A binder for this putative restriction endonuclease domain-containing protein from Cyanophyceae faced a mixed chemical problem. The site spread across helices and strands, where aliphatic and aromatic side chains lay beside charged and hydroxyl groups. A partner had to cover the nonpolar surface without stranding polar groups away from water.

Target sequence: MMMVGKLELMNPPTIEHFLIVDSLDTAFKAEIKRCSSPWLCFRESGVRTGRNKSRLTDLCVVTVEQARELLNASAVFQSPPLLIVEVVSPESVKRDYRHKRSEYAALEVPEYWIVDPLKAKVSVLLLEDGFYEETVFTGT

Starting binder sequence: GDEEVEEILERYRQFLEILRKIAEAGREARRRRGFPSPFALAVAPFAENEEPEEEVERFLRELA

Co-folded model of the target and the binder:
């Protein structure tokens, strides 16, 4: 009862945010199909980060096997996705993304993208020897 | 207004340009290493002759 009465109001993401996620979703699905990779791309699915902890992702790419395990369950992946993408919103806390980076590295997520449309940059983080190697791409 | 739409459209164009740069980097990495990686997974659809989707551009302009 108290948990329900303490729900916090959150602003939904912007339409620009959803357009960016939709573009990535389309692009990844097209590439998966082109290569006949045994992978699937999902929006707004969860990733298990601890016994009673999970994080919602904007977009992830997983194997068909990972998805098959959850056909009749909530989409909270129990093993690391191949790729996690998160799109920064104006209300995001930068400290939170540093924590996410550490959590995903510990889970051995091979690739993590942080997309920041307001700053016109994408950080591509590739896991090497337990740490992310970051490459930053900018528009101009 | 029209200024807000053009700012959003410009940010979206920059995002697509960034994806092209990532695609180029991913193809170069694969060429040099011969190593498949998830990085390459993310990039091929933006590799060639990609422009902002006409539908997205039309939608943004119609908001003005």
């Amino acid at each position: 009862m108290m948990m329900v009465g303490k729900l916090e109001l959150m602003n939904p993401p912007t339409i620009e945010h959803f357009l960016i996620v939709d573009s990535l979703d389309t692009a990844f699905k097209a590439e998966i199909k082109r290569c006949s990779s045994p992978w699937l791309c999902f929006r707004e699915s969860g990733v298990r980060t601890g016994r009673n902890k999970s994080r919602l992702t904007d977009l992830c790419v997983v194997t068909v096997e990972q998805a098959r395990e959850l056909l009749n369950a909530s989409a909270v992946f129990q093993s690391p996705p191949l790729l996690i993408v998160e799109v920064v919103s104006p209300e995001s806390v930068k400290r939170d993304y540093r924590h996410k980076r550490s959590e995903y590295a510990a889970l051995e997520v091979p690739e993590y993208w942080i997309v920041d449309p307001l700053k016109a940059k994408v950080s591509v983080l590739l896991l090497e020897d337990g740490f992310y190697e970051e490459t930053v791409f900018t528009g101009t | 207004g029209d200024e807000e739409v053009e700012e959003i459209l410009e940010r979206y164009r920059q995002f697509l340009e960034i994806l092209r740069k990532i695609a180029e980097a991913g193809r170069e990495a694969r060429r040099r290493r011969g190593f498949p990686s998830p990085f390459a997974l993310a990039v091929a659809p933006f590799a060639e002759n990609e422009e902002p989707e006409e539908e997205v551009e039309r939608f943004l302009r119609e908001l003005a």

The binder was a 64-residue miniprotein with three helices. All structures and effects on binding described here were inferred by computation, not observed in experiments.

## Step 1: Pro36 and Asn49

Two binder loop residues, neither in steady contact with the target, were mutated: proline 36 to arginine and asparagine 49 to aspartate. Predicted stability was essentially unchanged, and the starting sequence remained the working design. Neither new side chain found a lasting partner.

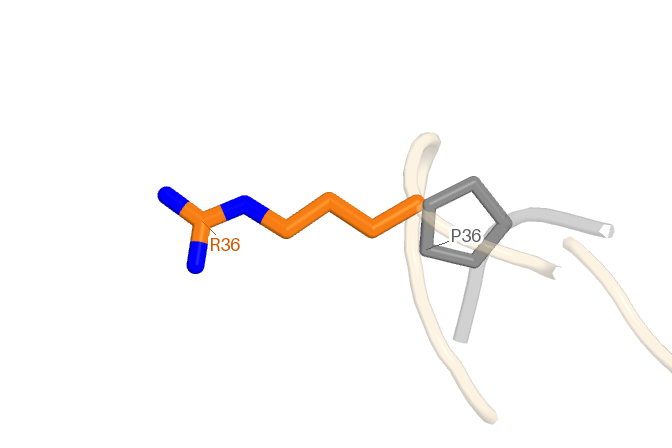
Proline 36 to arginine, old side chain gray and new orange; target residues, otherwise blue, are too distant to appear. Dashes in these pictures mark polar contacts in a single prediction; the text follows the consensus of the predictions, so the two can differ.

## Step 2: Pro38 and Glu55

Proline 38 to lysine altered a loop residue that grazed target Glu111, and glutamate 55 to arginine altered a third-helix residue without steady contacts. Together they were predicted to stabilize the complex greatly, and both entered the working design.

The Lys38 backbone hydrogen-bonded to target Glu111, and Arg55 formed a salt bridge with target Asp22. Replacing proline frees a backbone NH, and a positive charge suits an acidic neighbor, so either mutation could have contributed.

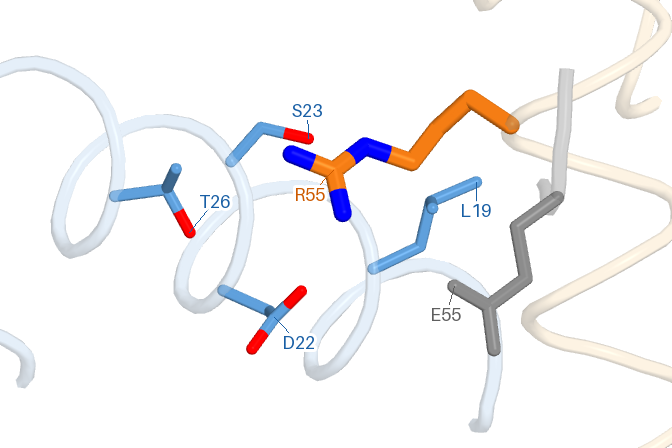
Glutamate 55 to arginine, with target Leu19, Asp22, Ser23 and Thr26.

## Step 3: Asn49

Asparagine 49 to aspartate was tried alone, at a position still lacking steady contacts. It left predicted stability about level and was not kept. The added carboxylate engaged nothing on the target.

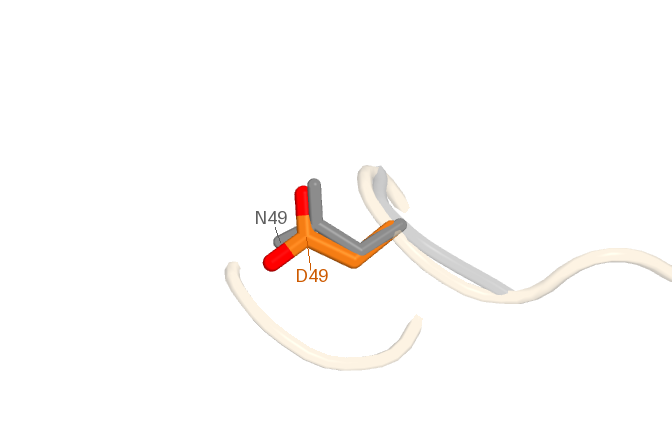
Asparagine 49 to aspartate, with no target residue near enough to draw.

## Step 4: Lys38 and Pro45

Lysine 38 to leucine changed the residue bonded to target Glu111, while proline 45 to arginine changed a second-helix residue that brushed target Glu31. The pair was predicted to be neutral and was dropped.

Leu38 retained the backbone hydrogen bond, which therefore did not require lysine. Arg45 formed a salt bridge with target Glu31 but also lay against target Arg34, so attraction and repulsion may have cancelled.

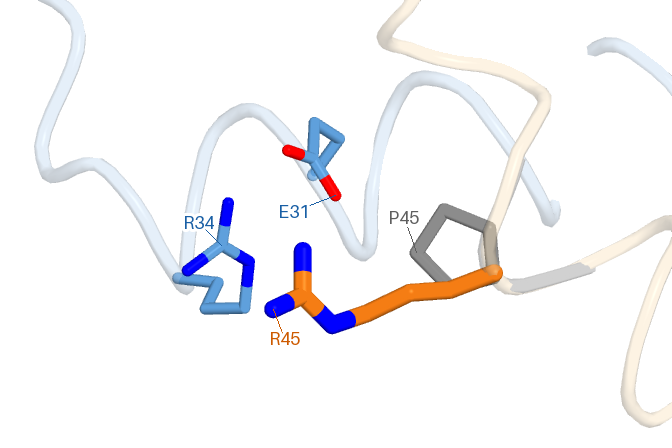
Proline 45 to arginine, with target Glu31 and Arg34.

## Step 5: Ile22 and Arg55

The mutations were isoleucine 22 to threonine and arginine 55 to proline. Ile22, in the first helix, rested on target Trp113, Val122, Val124 and Phe137, and Arg55 paired with target Asp22. This combination was predicted to destabilize the complex severely and was discarded.

Thr22 lost both valine contacts, and Pro55 lost the salt bridge. A smaller, polar side chain probably suited the nonpolar strand surface poorly, and proline may also have strained the third helix.

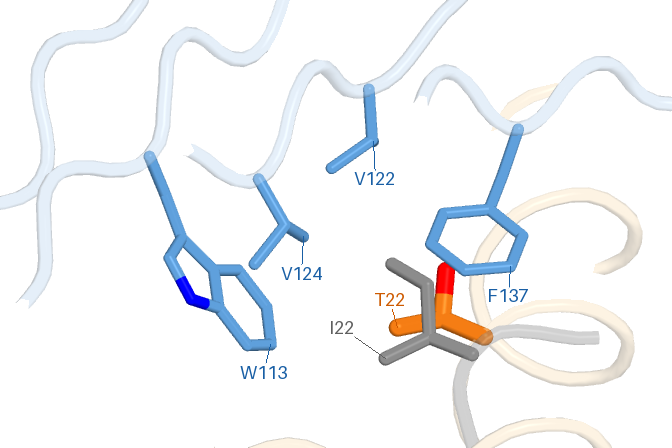
Isoleucine 22 to threonine, with target Trp113, Val122, Val124 and Phe137.

## Step 6: Tyr12 and Ile18

In the first helix, tyrosine 12 to methionine accompanied isoleucine 18 to valine. Tyr12 touched target Leu19 and Ile20 and hydrogen-bonded to target Ser23, while Ile18 spanned target residues 120–122 and 137–139. Predicted stability hardly moved, and the working design stood.

Met12 touched only target Leu19, and Val18 kept target Val122, Phe137 and Thr138. The lost contacts carried no evident cost, perhaps because both replacements were nonpolar.

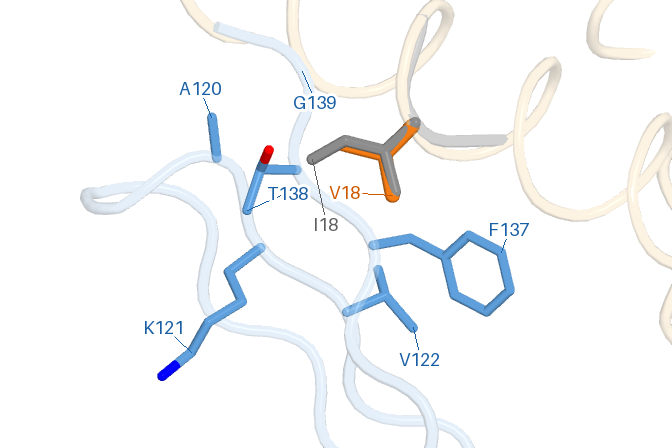
Isoleucine 18 to valine, with target residues including Ala120, Val122, Phe137 and Thr138.

## Step 7: Lys21

Lysine 21 to serine shortened a first-helix side chain that hydrogen-bonded to the backbone of target Thr138. The mutation had little predicted effect and was not retained. Ser21 only skimmed target Phe137 and Gly139, suggesting that the original bond was worth little in competition with water.

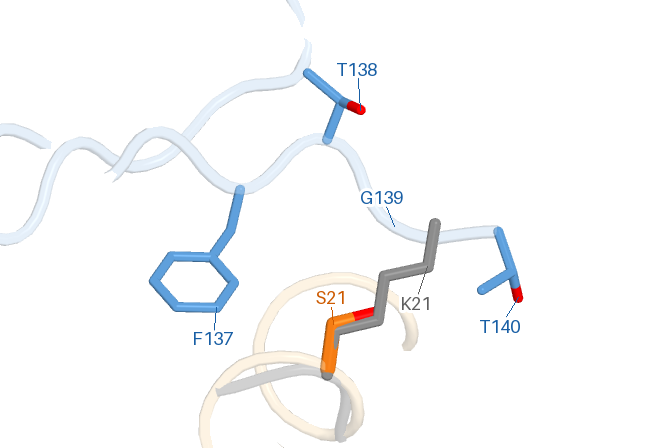
Lysine 21 to serine, with target Phe137 through Thr140.

## Step 8: Pro36 and Ala40

Proline 36 to glutamine was combined with alanine 40 to leucine. Pro36 now lay against target Leu126, and Ala40, in the second helix, lightly touched target Glu111 and Trp113. The complex was predicted to be about as stable as before, so neither was kept.

Gln36 made no steady contact. Leu40 reached target Val124, but binder Ile22 and Phe35 lost that partner, apparently an exchange of packing with no net gain.

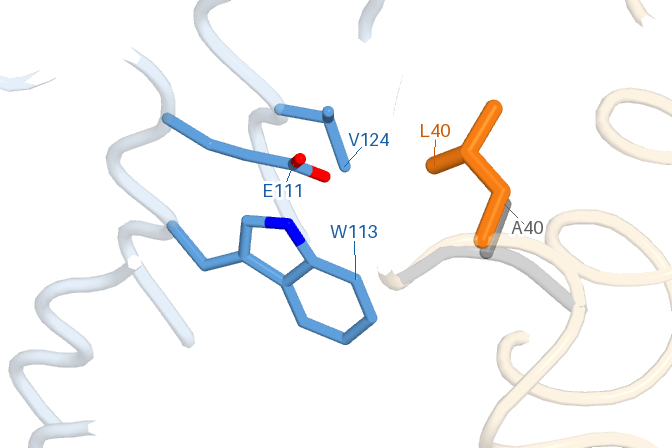
Alanine 40 to leucine, with target Glu111, Trp113 and Val124.

## Step 9: Phe59

Phenylalanine 59 to tyrosine added a hydroxyl to a third-helix ring lying against target Ile15, Phe18, Leu19 and Asp22. No appreciable change in stability was predicted, and phenylalanine stayed. Tyrosine kept the same neighbors, its hydroxyl seemingly adding nothing.

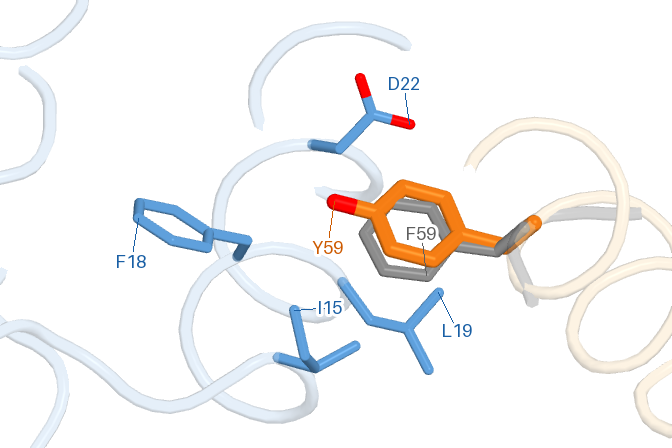
Phenylalanine 59 to tyrosine, with target Ile15, Phe18, Leu19 and Asp22.

## Step 10: Phe39 and Val43

Phenylalanine 39 to leucine came with valine 43 to lysine. From the loop, Phe39 nestled among target Phe28, Trp39, Val61, Leu82, Leu83 and Glu111, while Val43, in the second helix, met target Phe28 and Trp113. The pair was predicted to destabilize the complex greatly and was rejected.

Leu39 no longer reached target Leu82 or Glu111, and Lys43 had no steady contact. An underfilled pocket and a charge in place of nonpolar packing were both plausible causes.

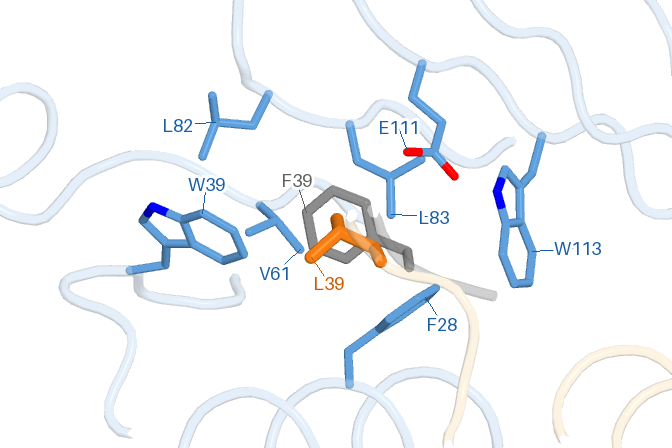
Phenylalanine 39 to leucine, with target residues including Phe28, Trp39, Val61, Leu82 and Leu83.

## Step 11: Glu17

Glutamate 17 to aspartate shortened a first-helix residue in glancing contact with target Thr140. Stability was predicted to remain much the same, and glutamate stayed. Asp17 gained a hydrogen bond to that threonine, which probably just replaced bonds to water.

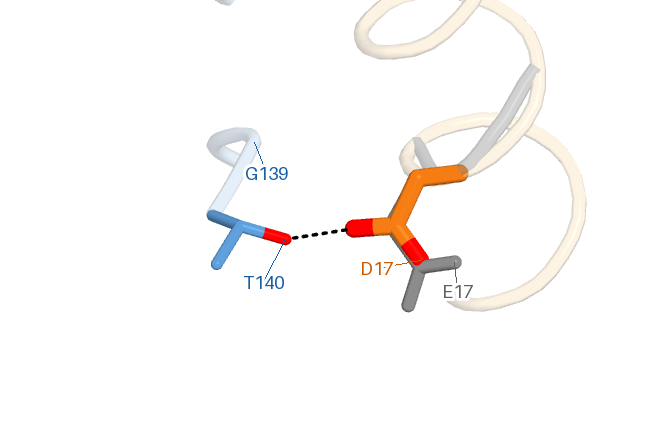
Glutamate 17 to aspartate, with target Gly139 and Thr140.

## Step 12: Glu53

Glutamate 53 to leucine changed a third-helix residue with no regular target partner. It was predicted to stabilize the complex and joined the working design.

Leu53 made no steady contact either. Elsewhere, binder Leu60 settled against target Leu19 as binder Tyr12 left it, binder Phe59 lost target Ile15, and the Arg55 salt bridge to target Asp22 disappeared. These contacts did not explain the gain, though leucine may have steadied or repositioned the helix.

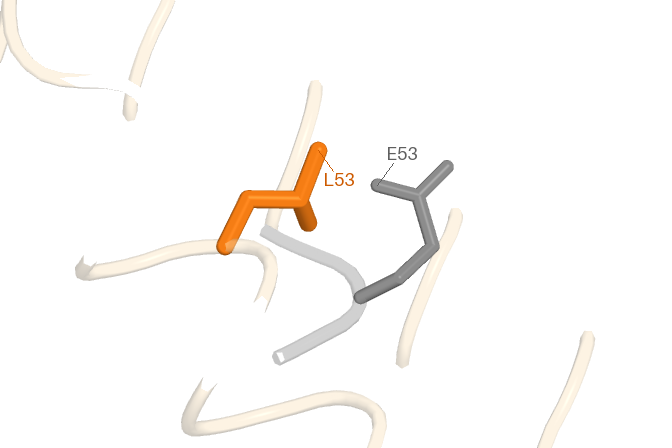
Glutamate 53 to leucine, with the old binder overlaid on the new pose and no target residue near enough to draw.

## Step 13: Phe35 and Ser37

The loop received phenylalanine 35 to methionine and serine 37 to lysine. Phe35 covered target Val124, Leu126, Thr135 and Phe137, while Ser37 touched target Leu126 and hydrogen-bonded to target Glu111. Predicted to destabilize the complex, the mutations were set aside.

Met35 merely grazed target Glu128, and Lys37 kept the leucine contact but lost the hydrogen bond. The cost could have come from losing the aromatic cover, the short polar link, or both.

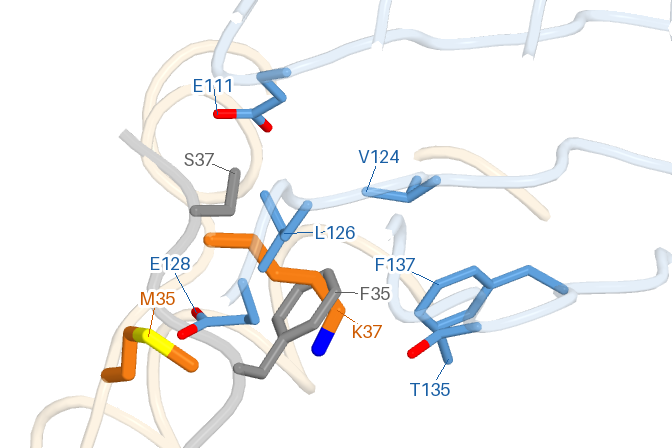
Phenylalanine 35 to methionine and serine 37 to lysine, the old binder overlaid on the new pose, with target residues including Glu111, Val124, Leu126 and Phe137.

## Step 14: Ala40

Alanine 40 to asparagine enlarged a residue that just reached target Glu111 and Trp113. This mutation was predicted to destabilize the complex, and alanine stayed. Asn40 only brushed target Trp113, and binder Ile22 lost target Val124. Since leucine had been tolerated in step 8, an unpartnered polar amide seemed a likelier cause than size.

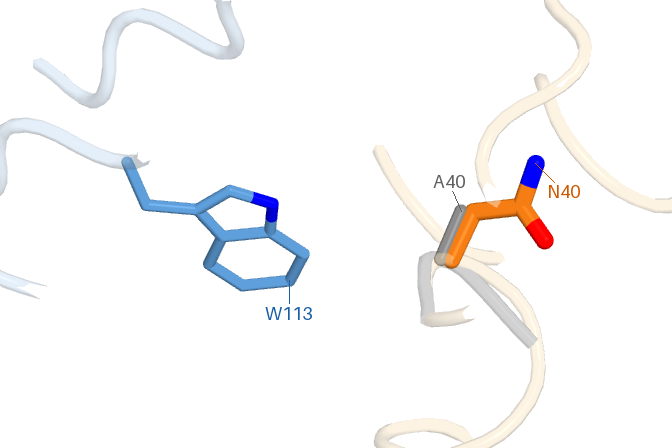
Alanine 40 to asparagine, with target Trp113.

## Step 15: Val43

Valine 43 to serine replaced the side chain seated against target Phe28 and Trp113. Serine was predicted to destabilize the complex and was not adopted. It made only faint contact with target Ala27 and Phe28, suggesting that the aromatic patch needed a nonpolar partner, consistent with step 10.

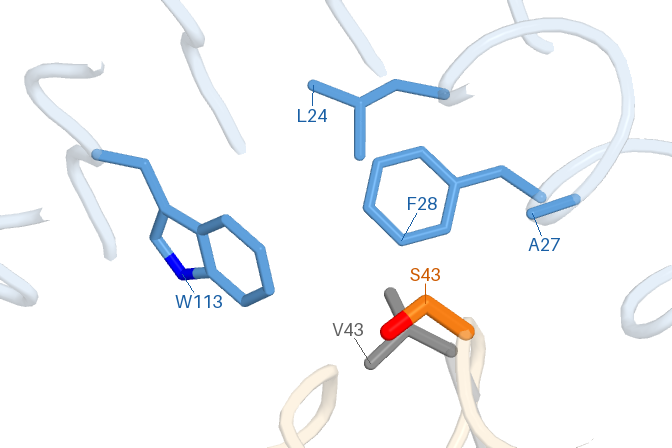
Valine 43 to serine, with target Leu24, Ala27, Phe28 and Trp113.

## Step 16: Arg11 and Tyr12

Arginine 11 to methionine was paired with tyrosine 12 to isoleucine in the first helix. Arg11 formed a salt bridge with target Glu16 and touched target Leu118, while Tyr12 met target Ile20 and hydrogen-bonded to target Ser23. The two were predicted to destabilize the complex and were dropped.

Met11 touched target Glu16 without pairing charges, and Ile12 scarcely reached target Leu19 and Ile20. Methionine had been tolerated at position 12, so the lost salt bridge or a poor fit of branched isoleucine seemed more likely responsible than the missing hydroxyl.

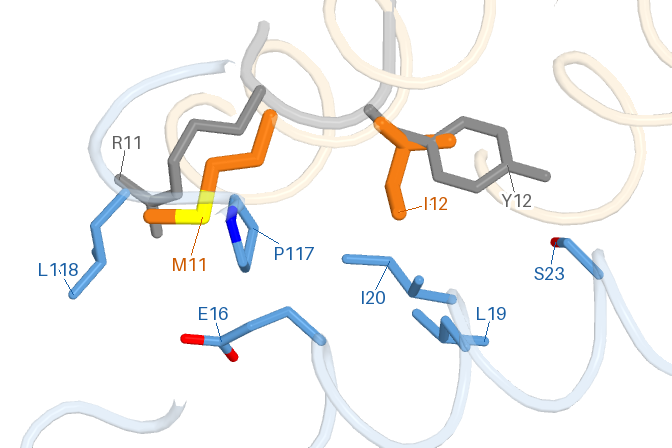
Arginine 11 to methionine and tyrosine 12 to isoleucine, with target residues including Glu16, Ile20, Ser23 and Leu118.

## Step 17: Ile18 and Leu19

Isoleucine 18 to valine returned, now with leucine 19 to glutamate. Binder Ile18 still spanned target residues 120–122 and 137–139, and binder Leu19 leaned on target Leu24. The variant was predicted to destabilize the complex sharply and was discarded.

Val18 kept the same partners as in step 6, whereas Glu19 hardly engaged target Ser23 and Leu24. Packing by binder Ile22 and Val43 also thinned. A carboxylate facing nonpolar surface was the likelier cause, although it was never tested alone.

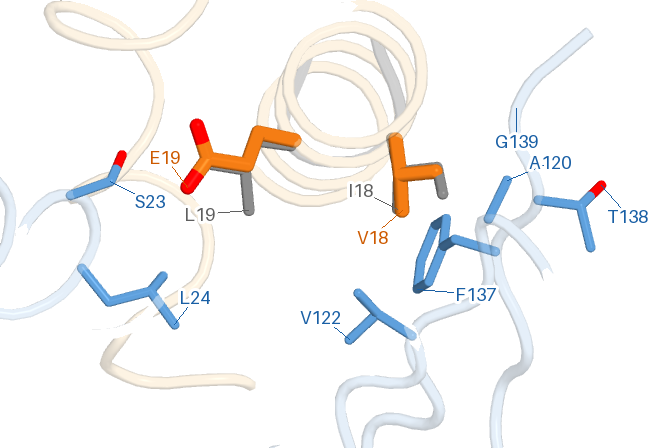
Isoleucine 18 to valine and leucine 19 to glutamate, with target residues including Ser23, Leu24, Val122 and Phe137.

## Step 18: Gln14 and Phe59

Glutamine 14 to asparagine accompanied phenylalanine 59 to leucine. Gln14, in the first helix, hydrogen-bonded to the backbone of target Thr140, and Phe59 rested on target Leu19. Predicted stability was about equal, and neither mutation was kept.

Asn14 traded the bond for packing against target Ala120, while Leu59 only grazed target Leu19. Neither original contact appeared essential.

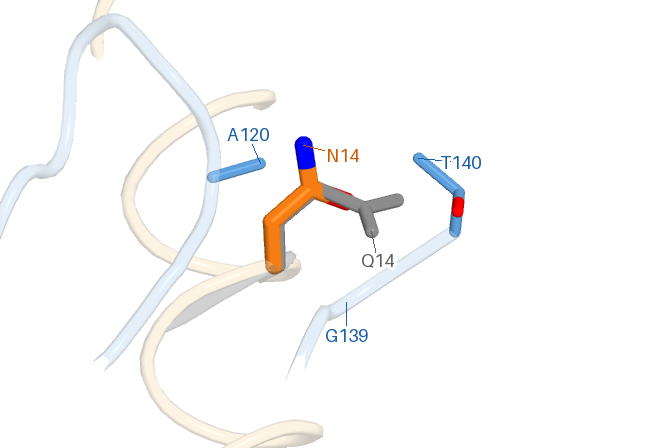
Glutamine 14 to asparagine, with target Ala120, Gly139 and Thr140.

## The resulting design

The best design came from step 12 and carried proline 38 to lysine, glutamate 53 to leucine and glutamate 55 to arginine. Together these were predicted to stabilize the complex greatly relative to the start, and the interface was modelled with confidence.

Final binder sequence: GDEEVEEILERYRQFLEILRKIAEAGREARRRRGFPSKFALAVAPFAENEEPLERVERFLRELA

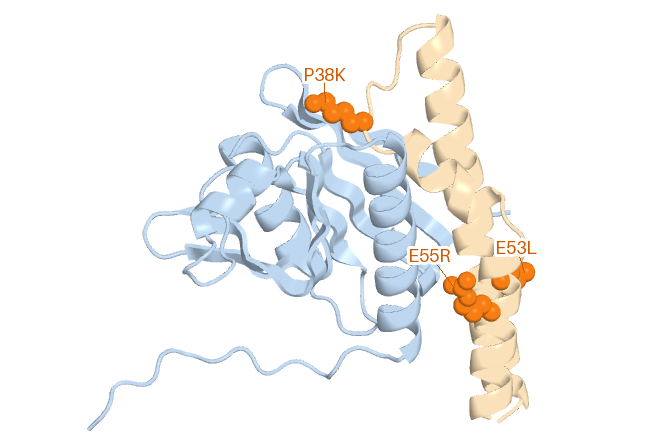
The whole final complex, target pale blue and binder pale orange, with side chains that differ from the start as orange spheres.

The predictions favored a broad nonpolar face. Binder Phe15, Ile18, Leu19 and Ile22 covered the target's helix and strands, Phe35 and Phe39 supplied aromatic rings from the loop, and Val43 met target Phe28 and Trp113. Around this face, the favored design paired binder Arg11 with target Glu16 and offered target Glu111 hydrogen bonds from Ser37 and the backbone of a non-proline residue 38. In the third helix it carried leucine at 53 and arginine at 55 in place of glutamates, although neither ended in steady target contact. Much of this evidence came from paired mutations, and Phe15 was never varied.

Binder positions 14, 17, 21, 49 and 59 tolerated the replacements tried, and an extra polar contact at the rim did not by itself ensure a predicted gain. The predictions argued against polar or charged side chains at binder positions 19, 22, 40 and 43, against giving up the loop's aromatic rings, and against proline within the third helix.